Engineer: The target's only tryptophan sits in a loop at the binding site, between a helix and a strand. The target is a DRBM domain-containing protein from fabids, possibly just one domain of it, and the binder is a nanobody.

Target sequence: MTSFLCLLPQVLFNVKHVSQSNIVELDGACYDNNWILPTYRVSPSDGGFQADVTVKGMEFECSSVGGLCSNPREARESAAAQVLAKLRSMAGQA

Starting nanobody: QVQLVESGGGLVQAGGSLRLSCAASRRAFGSYDYAWFRQAPGKEREFVAKIVKIFGGITYGDSVKGRFTISRDNAEYLVYLQMDSLKPEDTAVYYCAARDRFYLSYSAEKYDYWGQGTQVTVSS

Predicted complex (target, then binder):
């Protein structure tokens, strides 16, 4: 069966770009589980930016601090990567 | 809501294998986390294995780790429990369970939907 979800022009092309963002992936995980969307806080630090992110699930809260980055978006991406790693560990091995 | 029906139980000698199947209703299959529990006579239900929606995460109870494998077939709406190297202490009624949200806890009270169970008996 040829799936036209893969053949829709913008869906076929844009799926790869969407899956490359940790912020987008974390939002998707929260949405799929009916959690509130992640809460980010970005702070200036030593010539750059650093973010923390918090995810609240039904019976847990998970937070991480990302690395020092040159702009706020990269700082949020770095923090999201850290929380995703924690969530994957909590979900169990794939 | 989801309906669950287990199959594949039976009598097997120690060291043998069985595969249990849990058929879930099509409409809801992809929306749930699934688990297997078991209950021997006179004992509390024991967590065996779970497979969750988020990242496809899998967790096993300590007593079955390395011997049992949980998996899912999204095309057929089935959840499997492959049981290898069976021991007499694996004798129990095995239940498929589902819940519509991710919880860290795998206690039985966090699961809202249950099958009727399938008996597994391992003789020595």
């Amino acid at each position: 069966m040829t799936s036209f979800l893969c053949l829709l022009p913008q869906v076929l092309f844009n799926v790869k770009h969407v899956s490359q963002s940790n912020i987008v992936e974390l939002d998707g995980a929260c949405y799929d589980n009916n959690w509130i969307l992640p809460t980010y806080r970005v702070s200036p630090s030593d010539g750059g930016f650093q973010a923390d992110v918090t995810v609240k699930g039904m019976e847990f809260e998970c937070s991480s601090v990302g690395g020092l980055c040159s702009n706020p978006r990269e700082a949020r991406e770095s923090a999201a990567a850290q929380v995703l790693a924690k969530l994957r560990s909590m979900a169990g091995q794939a | 809501q989801v309906q669950l029906v287990e199959s594949g139980g039976g009598l097997v000698q120690a060291g043998g294998s069985l595969r249990l199947s849990c058929a879930a209703s099509r409409r809801a299959f992809g929306s749930y986390d699934y688990a297997w529990f078991r209950q021997a006579p006179g004992k509390e239900r024991e967590f065996v294995a779970k497979i969750v929606k988020i990242f496809g995460g899998i967790t096993y109870g300590d007593s079955v780790k390395g011997r049992f494998t949980i998996s899912r077939d999204n095309a057929e709406y089935l959840v499997y429990l492959q049981m290898d190297s069976l021991k007499p202490e694996d004798t129990a009624v095995y239940y498929c369970a589902a819940r519509d949200r991710f919880y860290l806890s795998y206690s039985a009270e966090k699961y809202d939907y249950w099958g009727q169970g399938t008996q597994v008996t391992v003789s020595s």

How do they meet?

Analyst: Every structure and binding outcome here is computed, with nothing measured. Numbering is sequential along each chain. That tryptophan, target W35, lies against binder I54 in CDR2 and F102 in CDR3. Binder F55 rests on the target's helical L84, L87 and R88, while binder K110 forms a salt bridge with target E59.

Engineer: Evaluate F55->L in the binder's CDR2: better, worse or equivalent?

Analyst: A worse binder, by prediction. The ring covers target L84, L87 and R88, but with leucine no reliable complex emerges. The smaller side chain may cover that greasy helix face less well.

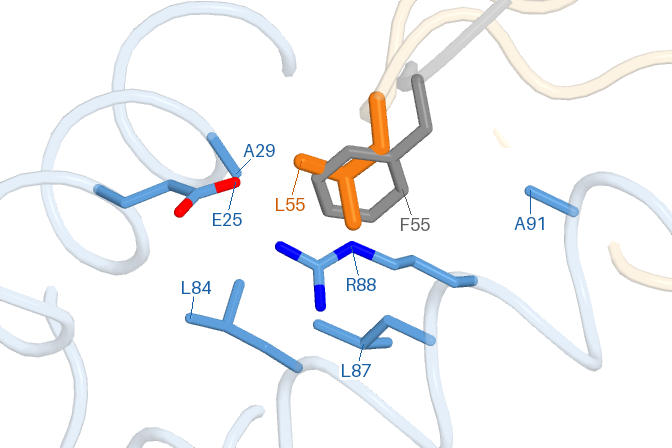
Binder F55->L near target L84, L87 and R88, with the old side chain gray, the new one orange and target residues blue. Only one of the repeated predictions is pictured each time, with dashes for its possible hydrogen bonds; some don't hold up in repeat predictions, and the text doesn't count them.

Engineer: Good or bad for binding: G57->L, also in CDR2?

Analyst: Very bad, the prediction says. Glycine only grazes target A91, G92 and Q93, and the variant has no dependable placement. Leucine may crowd this particular arrangement or restrict the loop's backbone.

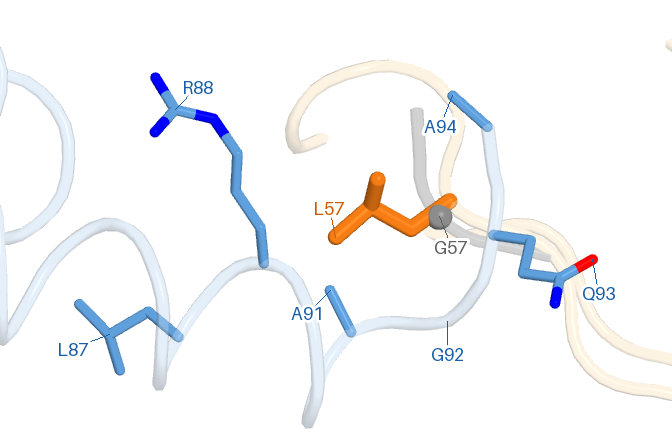
G57->L overlaid on the earlier design's pose, near target A91, G92 and Q93.

Engineer: Would G57->L together with R101->T in CDR3 hurt the binder's grip?

Analyst: Yes, predicted binding weakens sharply. Binder R101 lies against target M58 in the starting design, but this candidate has no convincing pose. Threonine does not rescue the leucine here.

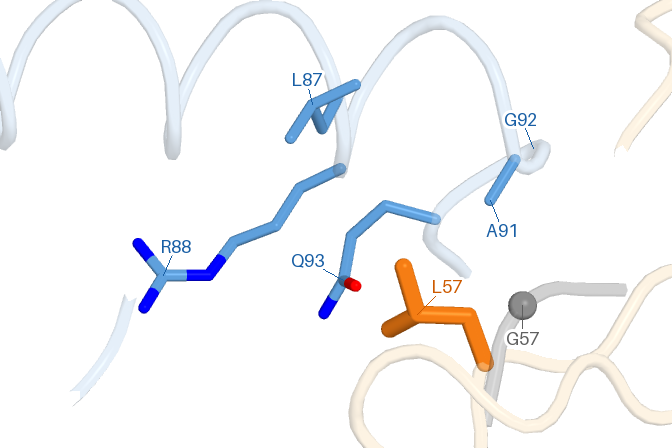
G57->L near target R88, A91 and Q93.

Engineer: If we introduce I54->P and F102->M, should the binder improve?

Analyst: No, expect a steep decline. Both original residues touch target W35, and F102 also reaches target F60 and A91. The docking becomes uncertain. Proline could distort CDR2 and methionine gives up a flat aromatic face, but their effects can't be separated.

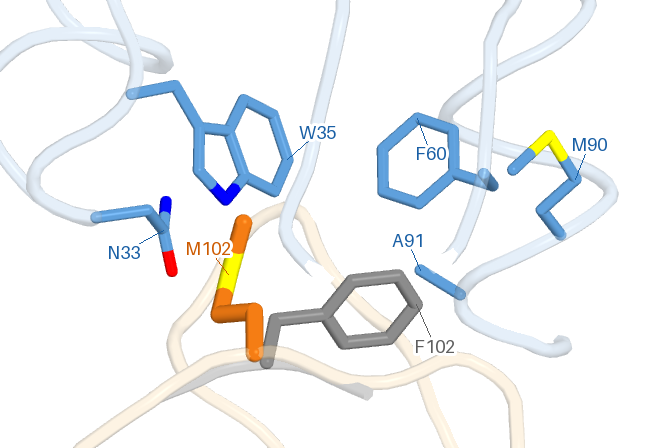
F102->M overlaid on the earlier design's pose, near target W35, F60 and A91.

Engineer: Does binding get worse or better with R101->E and Y106->N in CDR3?

Analyst: Far better in the prediction, and this candidate becomes the running best. Glutamate lies against target M58 just as arginine does, and position 106 has no lasting target contact either way. The contacts don't explain the gain, and neither substitution can claim it alone.

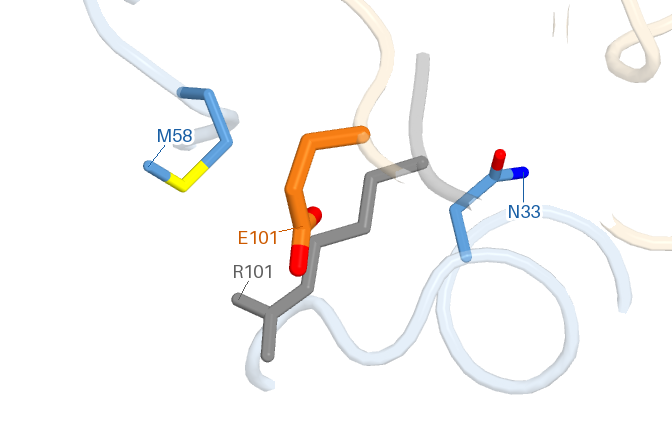
R101->E beside target N33 and M58.

Engineer: Give a verdict on I54->L: tighter, looser or the same?

Analyst: Tighter, as modelled, so L54 joins E101 and N106 in the running best. Leucine keeps isoleucine's contact with target W35 and adds target A91. Branching farther from the backbone probably lets it span both nonpolar surfaces.

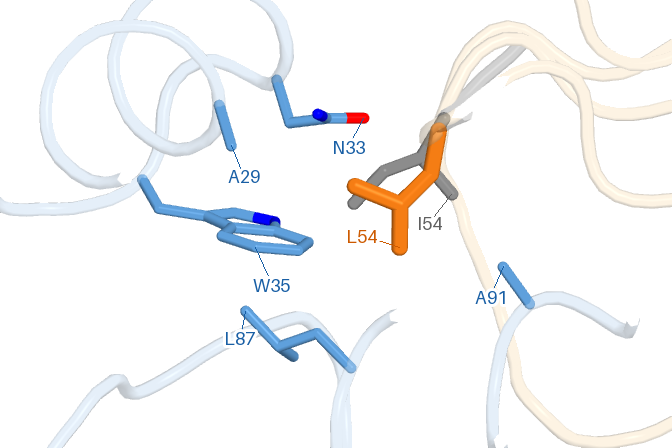
I54->L near target W35 and A91.

Engineer: Evaluate F55->L with I58->T in CDR2: better, worse or equivalent?

Analyst: Predicted to be worse. Leucine keeps the ring's helix contacts and adds a backbone hydrogen bond to target Q93, while position 58 stays marginal. Binder V52 and F102 gain contacts, but binder L104 leaves target F60. Leucine at 55 again accompanies a decline, though threonine may contribute.

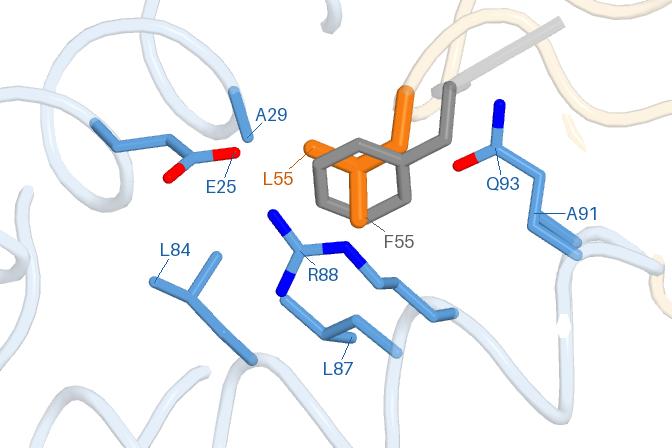
F55->L near target L84, L87, R88 and Q93.

Engineer: Good or bad for binding: G57->N with I58->K?

Analyst: Very bad, by prediction. The original pair only brushes the target around A91 and Q93, and the variant finds no trustworthy pose. Such faint contacts say little about why.

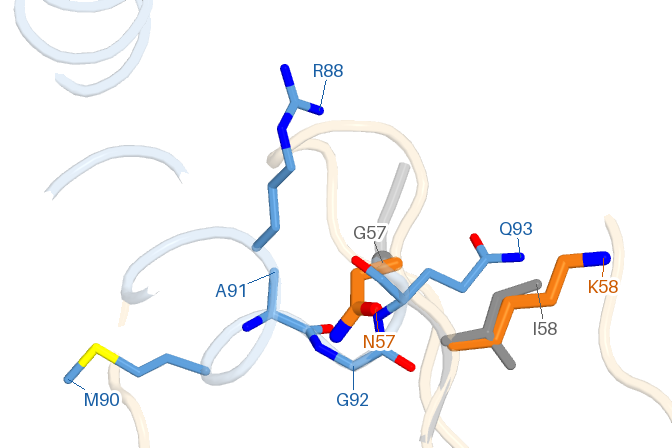
G57->N and I58->K overlaid on the earlier design's pose, near target A91, G92 and Q93.

Engineer: Would G56->H and I58->Y in CDR2 hurt the grip?

Analyst: Yes, binding is expected to weaken. Histidine newly skims target Q93 and A94, and tyrosine settles against both, with a backbone hydrogen bond to Q93. But binder K53 stops packing against target D32, and binder L104 loses target F60. Gains at the target's tail may not repay those losses.

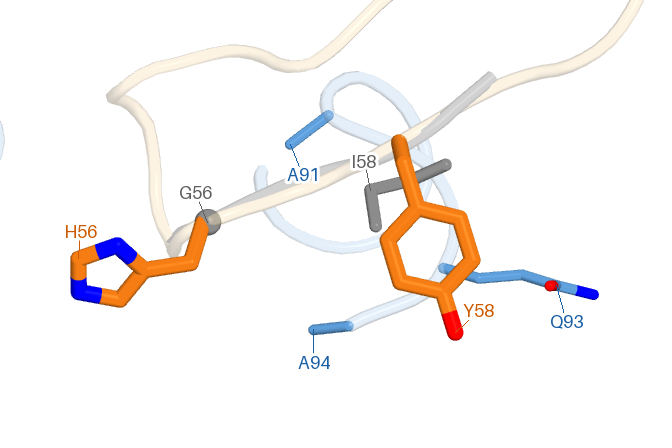
G56->H and I58->Y beside target Q93 and A94.

Engineer: If we introduce I58->T, plus R99->Q, D100->T and E101->R in CDR3, should the binder improve?

Analyst: No, expect a decline. Binder T58 gains hydrogen bonds to the target's Q93 backbone, positions 99 and 100 stay unengaged, and arginine keeps target M58. The K53 and L104 packing contacts disappear again. Restoring arginine may be costly, but nothing isolates it.

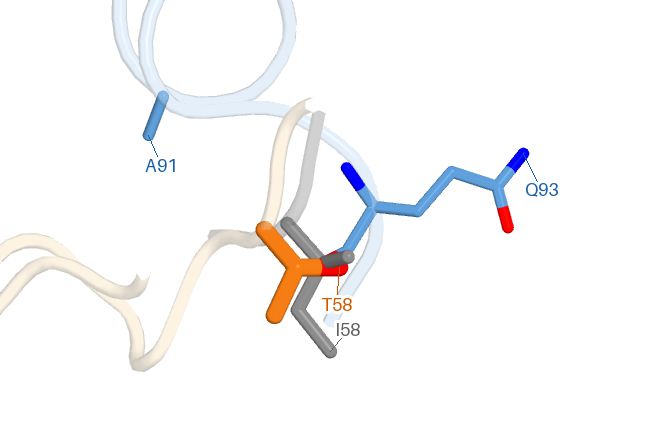
I58->T beside target A91 and Q93.

Engineer: Does binding get worse or better with K53->N in CDR2 and E101->V?

Analyst: Much worse, the prediction says. Lysine lies along target D32 and hydrogen-bonds to its backbone, whereas asparagine hardly reaches it. Valine keeps target M58, but binder L104 loses target F60. Losing lysine's length and positive charge beside an aspartate is a plausible cause, though valine may share the blame.

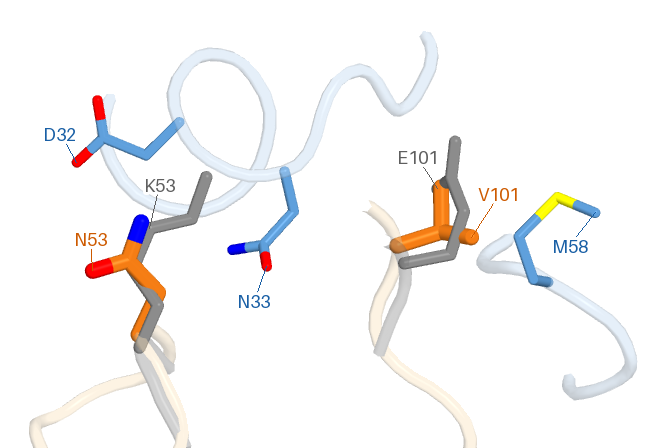
K53->N and E101->V near target D32, N33 and M58.

Engineer: Give a verdict on G57->L alone in the present running best: tighter, looser or the same?

Analyst: Far looser, as modelled. Glycine's light touch on target A91 and Q93 gives way to an unresolved pose. Having L54, E101 and N106 is not enough to accommodate this leucine.

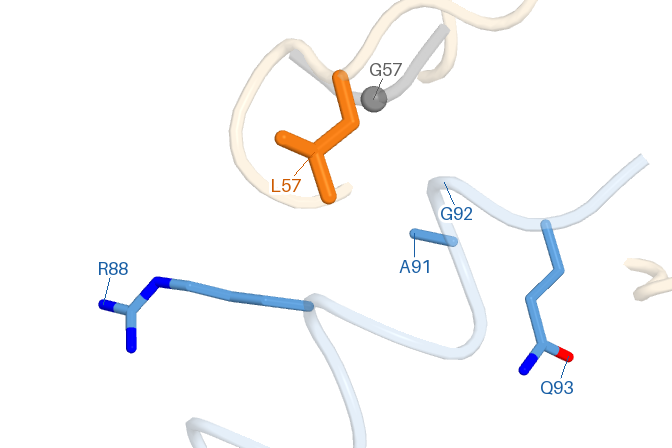
G57->L near target A91, G92 and Q93.

Engineer: Evaluate L54->N and I58->L with F102->Y and Y103->S: better, worse or equivalent?

Analyst: A far worse binder, by prediction, with no reliable complex. Binder L54 and F102 share target W35 and A91, and binder Y103 covers target M58 and E59. Making all three more polar probably undermines the hydrophobic center, though no single substitution can be blamed.

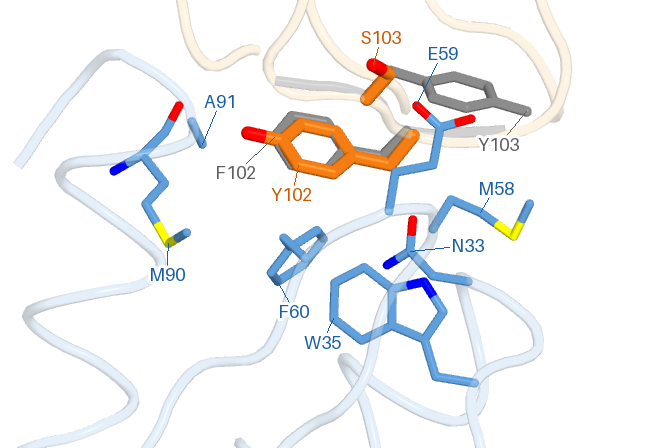
F102->Y and Y103->S overlaid on the earlier design's pose, near target W35, M58, E59 and F60.

Engineer: Good or bad for binding: G57->L, I58->Q, D100->T and E101->T?

Analyst: Good, the prediction says, and all four carry into the running best. Binder T101 keeps target M58, adds packing against target N33, and hydrogen-bonds to W35 and the N33 backbone. Binder F102's backbone also bonds to N33, and the previously unengaged position 100 brushes that loop. Binder L57 now rests on target A91 as L54 eases off it. Binder Q58 disengages, while binder T59 gains target G92 and a bond to the A94 backbone.

Threonine's short reach and hydroxyl seem to suit the tryptophan loop. Yet L57 and T101 together fare badly in the starting design, so the benefit apparently depends on the surrounding residues.

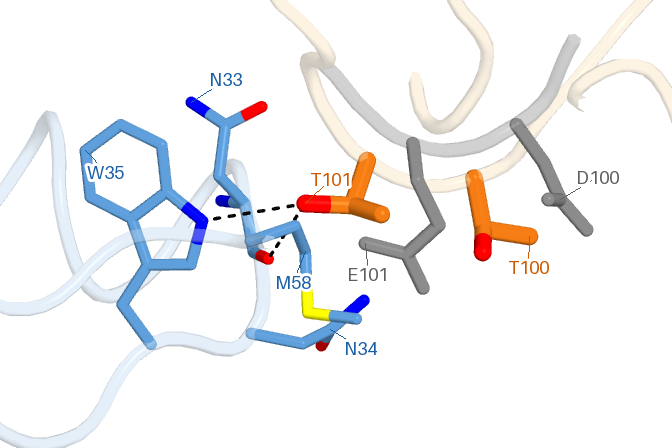
D100->T and E101->T beside target N33, N34, W35 and M58.

Engineer: Would L54->I, L57->G and T101->R, with A108->P in CDR3, hurt the grip?

Analyst: Yes, predicted binding weakens greatly. Isoleucine sits more firmly on target W35, glycine only skims target A91, and position 108 stays unengaged. Arginine keeps just target M58, and the hydrogen bonds from binder positions 59, 101 and 102 vanish. New backbone bonds to target Q93 and E59 apparently don't compensate.

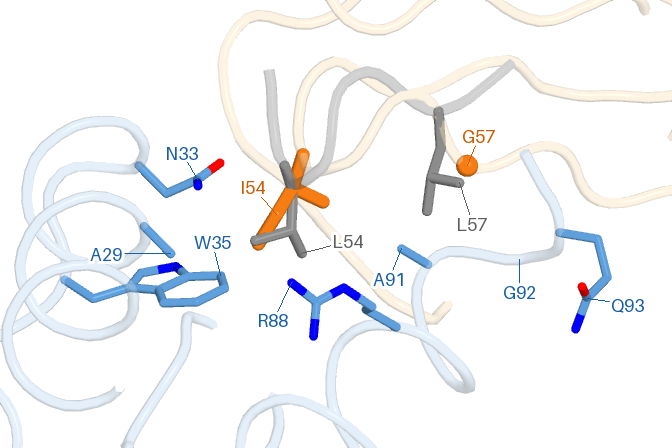
L54->I and L57->G near target W35, A91 and G92.

Engineer: If we introduce D33->Q in CDR1 and L54->F, should the binder improve?

Analyst: No, expect a large decline. Binder D33 grazes target N33, binder L54 lightly touches target A29, N33, W35 and A91, and the variant has no credible pose. A ring may overfill that space, though glutamine could also be responsible.

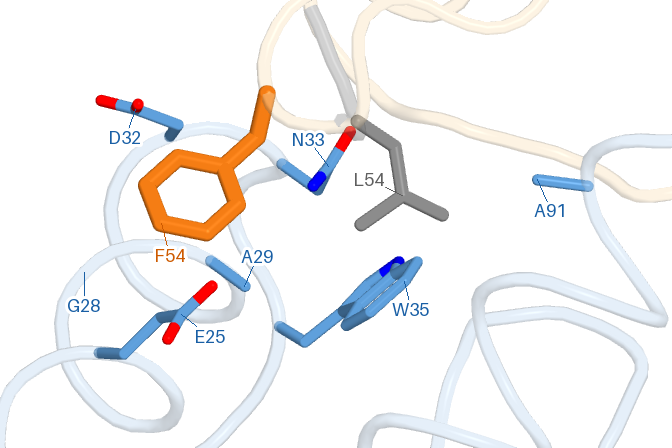
L54->F near target A29, N33, W35 and A91.

Engineer: Does binding get worse or better with D33->E alone?

Analyst: Much worse, by prediction. The faint contact with target N33 goes, while binder K50, V52 and L54 gain contacts with target A94, A91 and L87. One extra methylene may shift how the loops sit, but the contacts don't explain so large a drop.

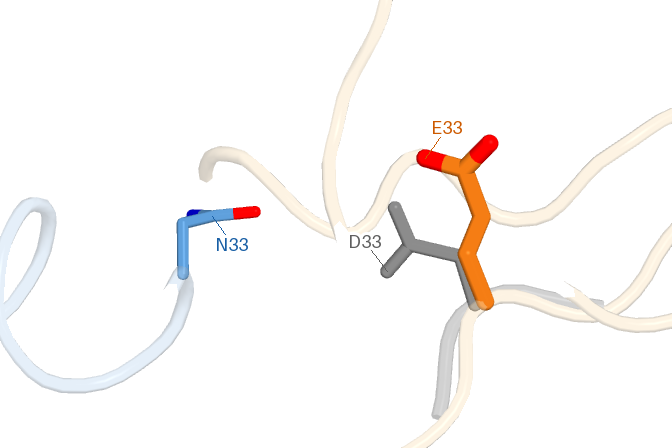
Binder D33->E near target N33.

Engineer: Which design comes out best overall?

Analyst: The one carrying I54->L, G57->L, I58->Q, D100->T, R101->T and Y106->N. Its modelled interface is confident, and its predicted binding is far better than the starting design's.

Final sequence: QVQLVESGGGLVQAGGSLRLSCAASRRAFGSYDYAWFRQAPGKEREFVAKIVKLFGLQTYGDSVKGRFTISRDNAEYLVYLQMDSLKPEDTAVYYCAARTTFYLSNSAEKYDYWGQGTQVTVSS

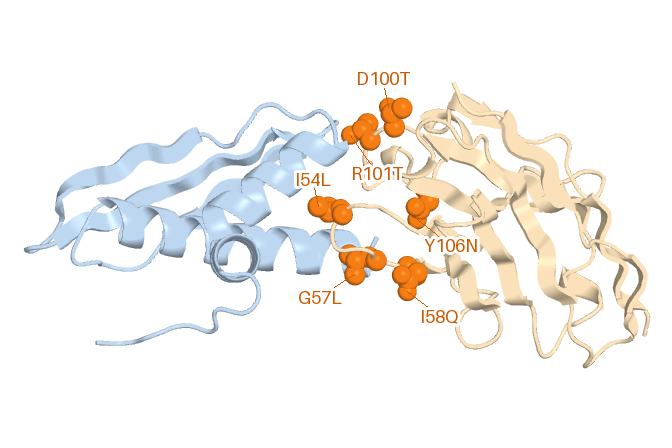
The final complex, with the target pale blue, the binder pale orange and side chains that differ from the start as orange spheres.

Engineer: What does this target want from a binder?

Analyst: The predictions favor a hydrophobic center with polar anchors. Binder F55 supplies a ring for target L84, L87 and R88, and binder F102 another for target W35, F60 and A91. Binder Y103 covers target M58 and E59, and binder L104 covers target F60 and M90. Around them, the best design has long, positive K53 and K110 facing target D32 and E59, and small, polar T101 and T59 bonding to the tryptophan loop and the tail.

Leucine is preferred to isoleucine at binder position 54, but at 57 it succeeds only alongside Q58, T100 and T101. The predictions argue against shrinking F55 to leucine or lengthening binder D33 and, less directly, against arginine at 101 or replacing K53 and the CDR3 aromatics at 102 and 103. Extra bonds to target Q93 appear to be a poor trade for contacts around D32, W35 and F60.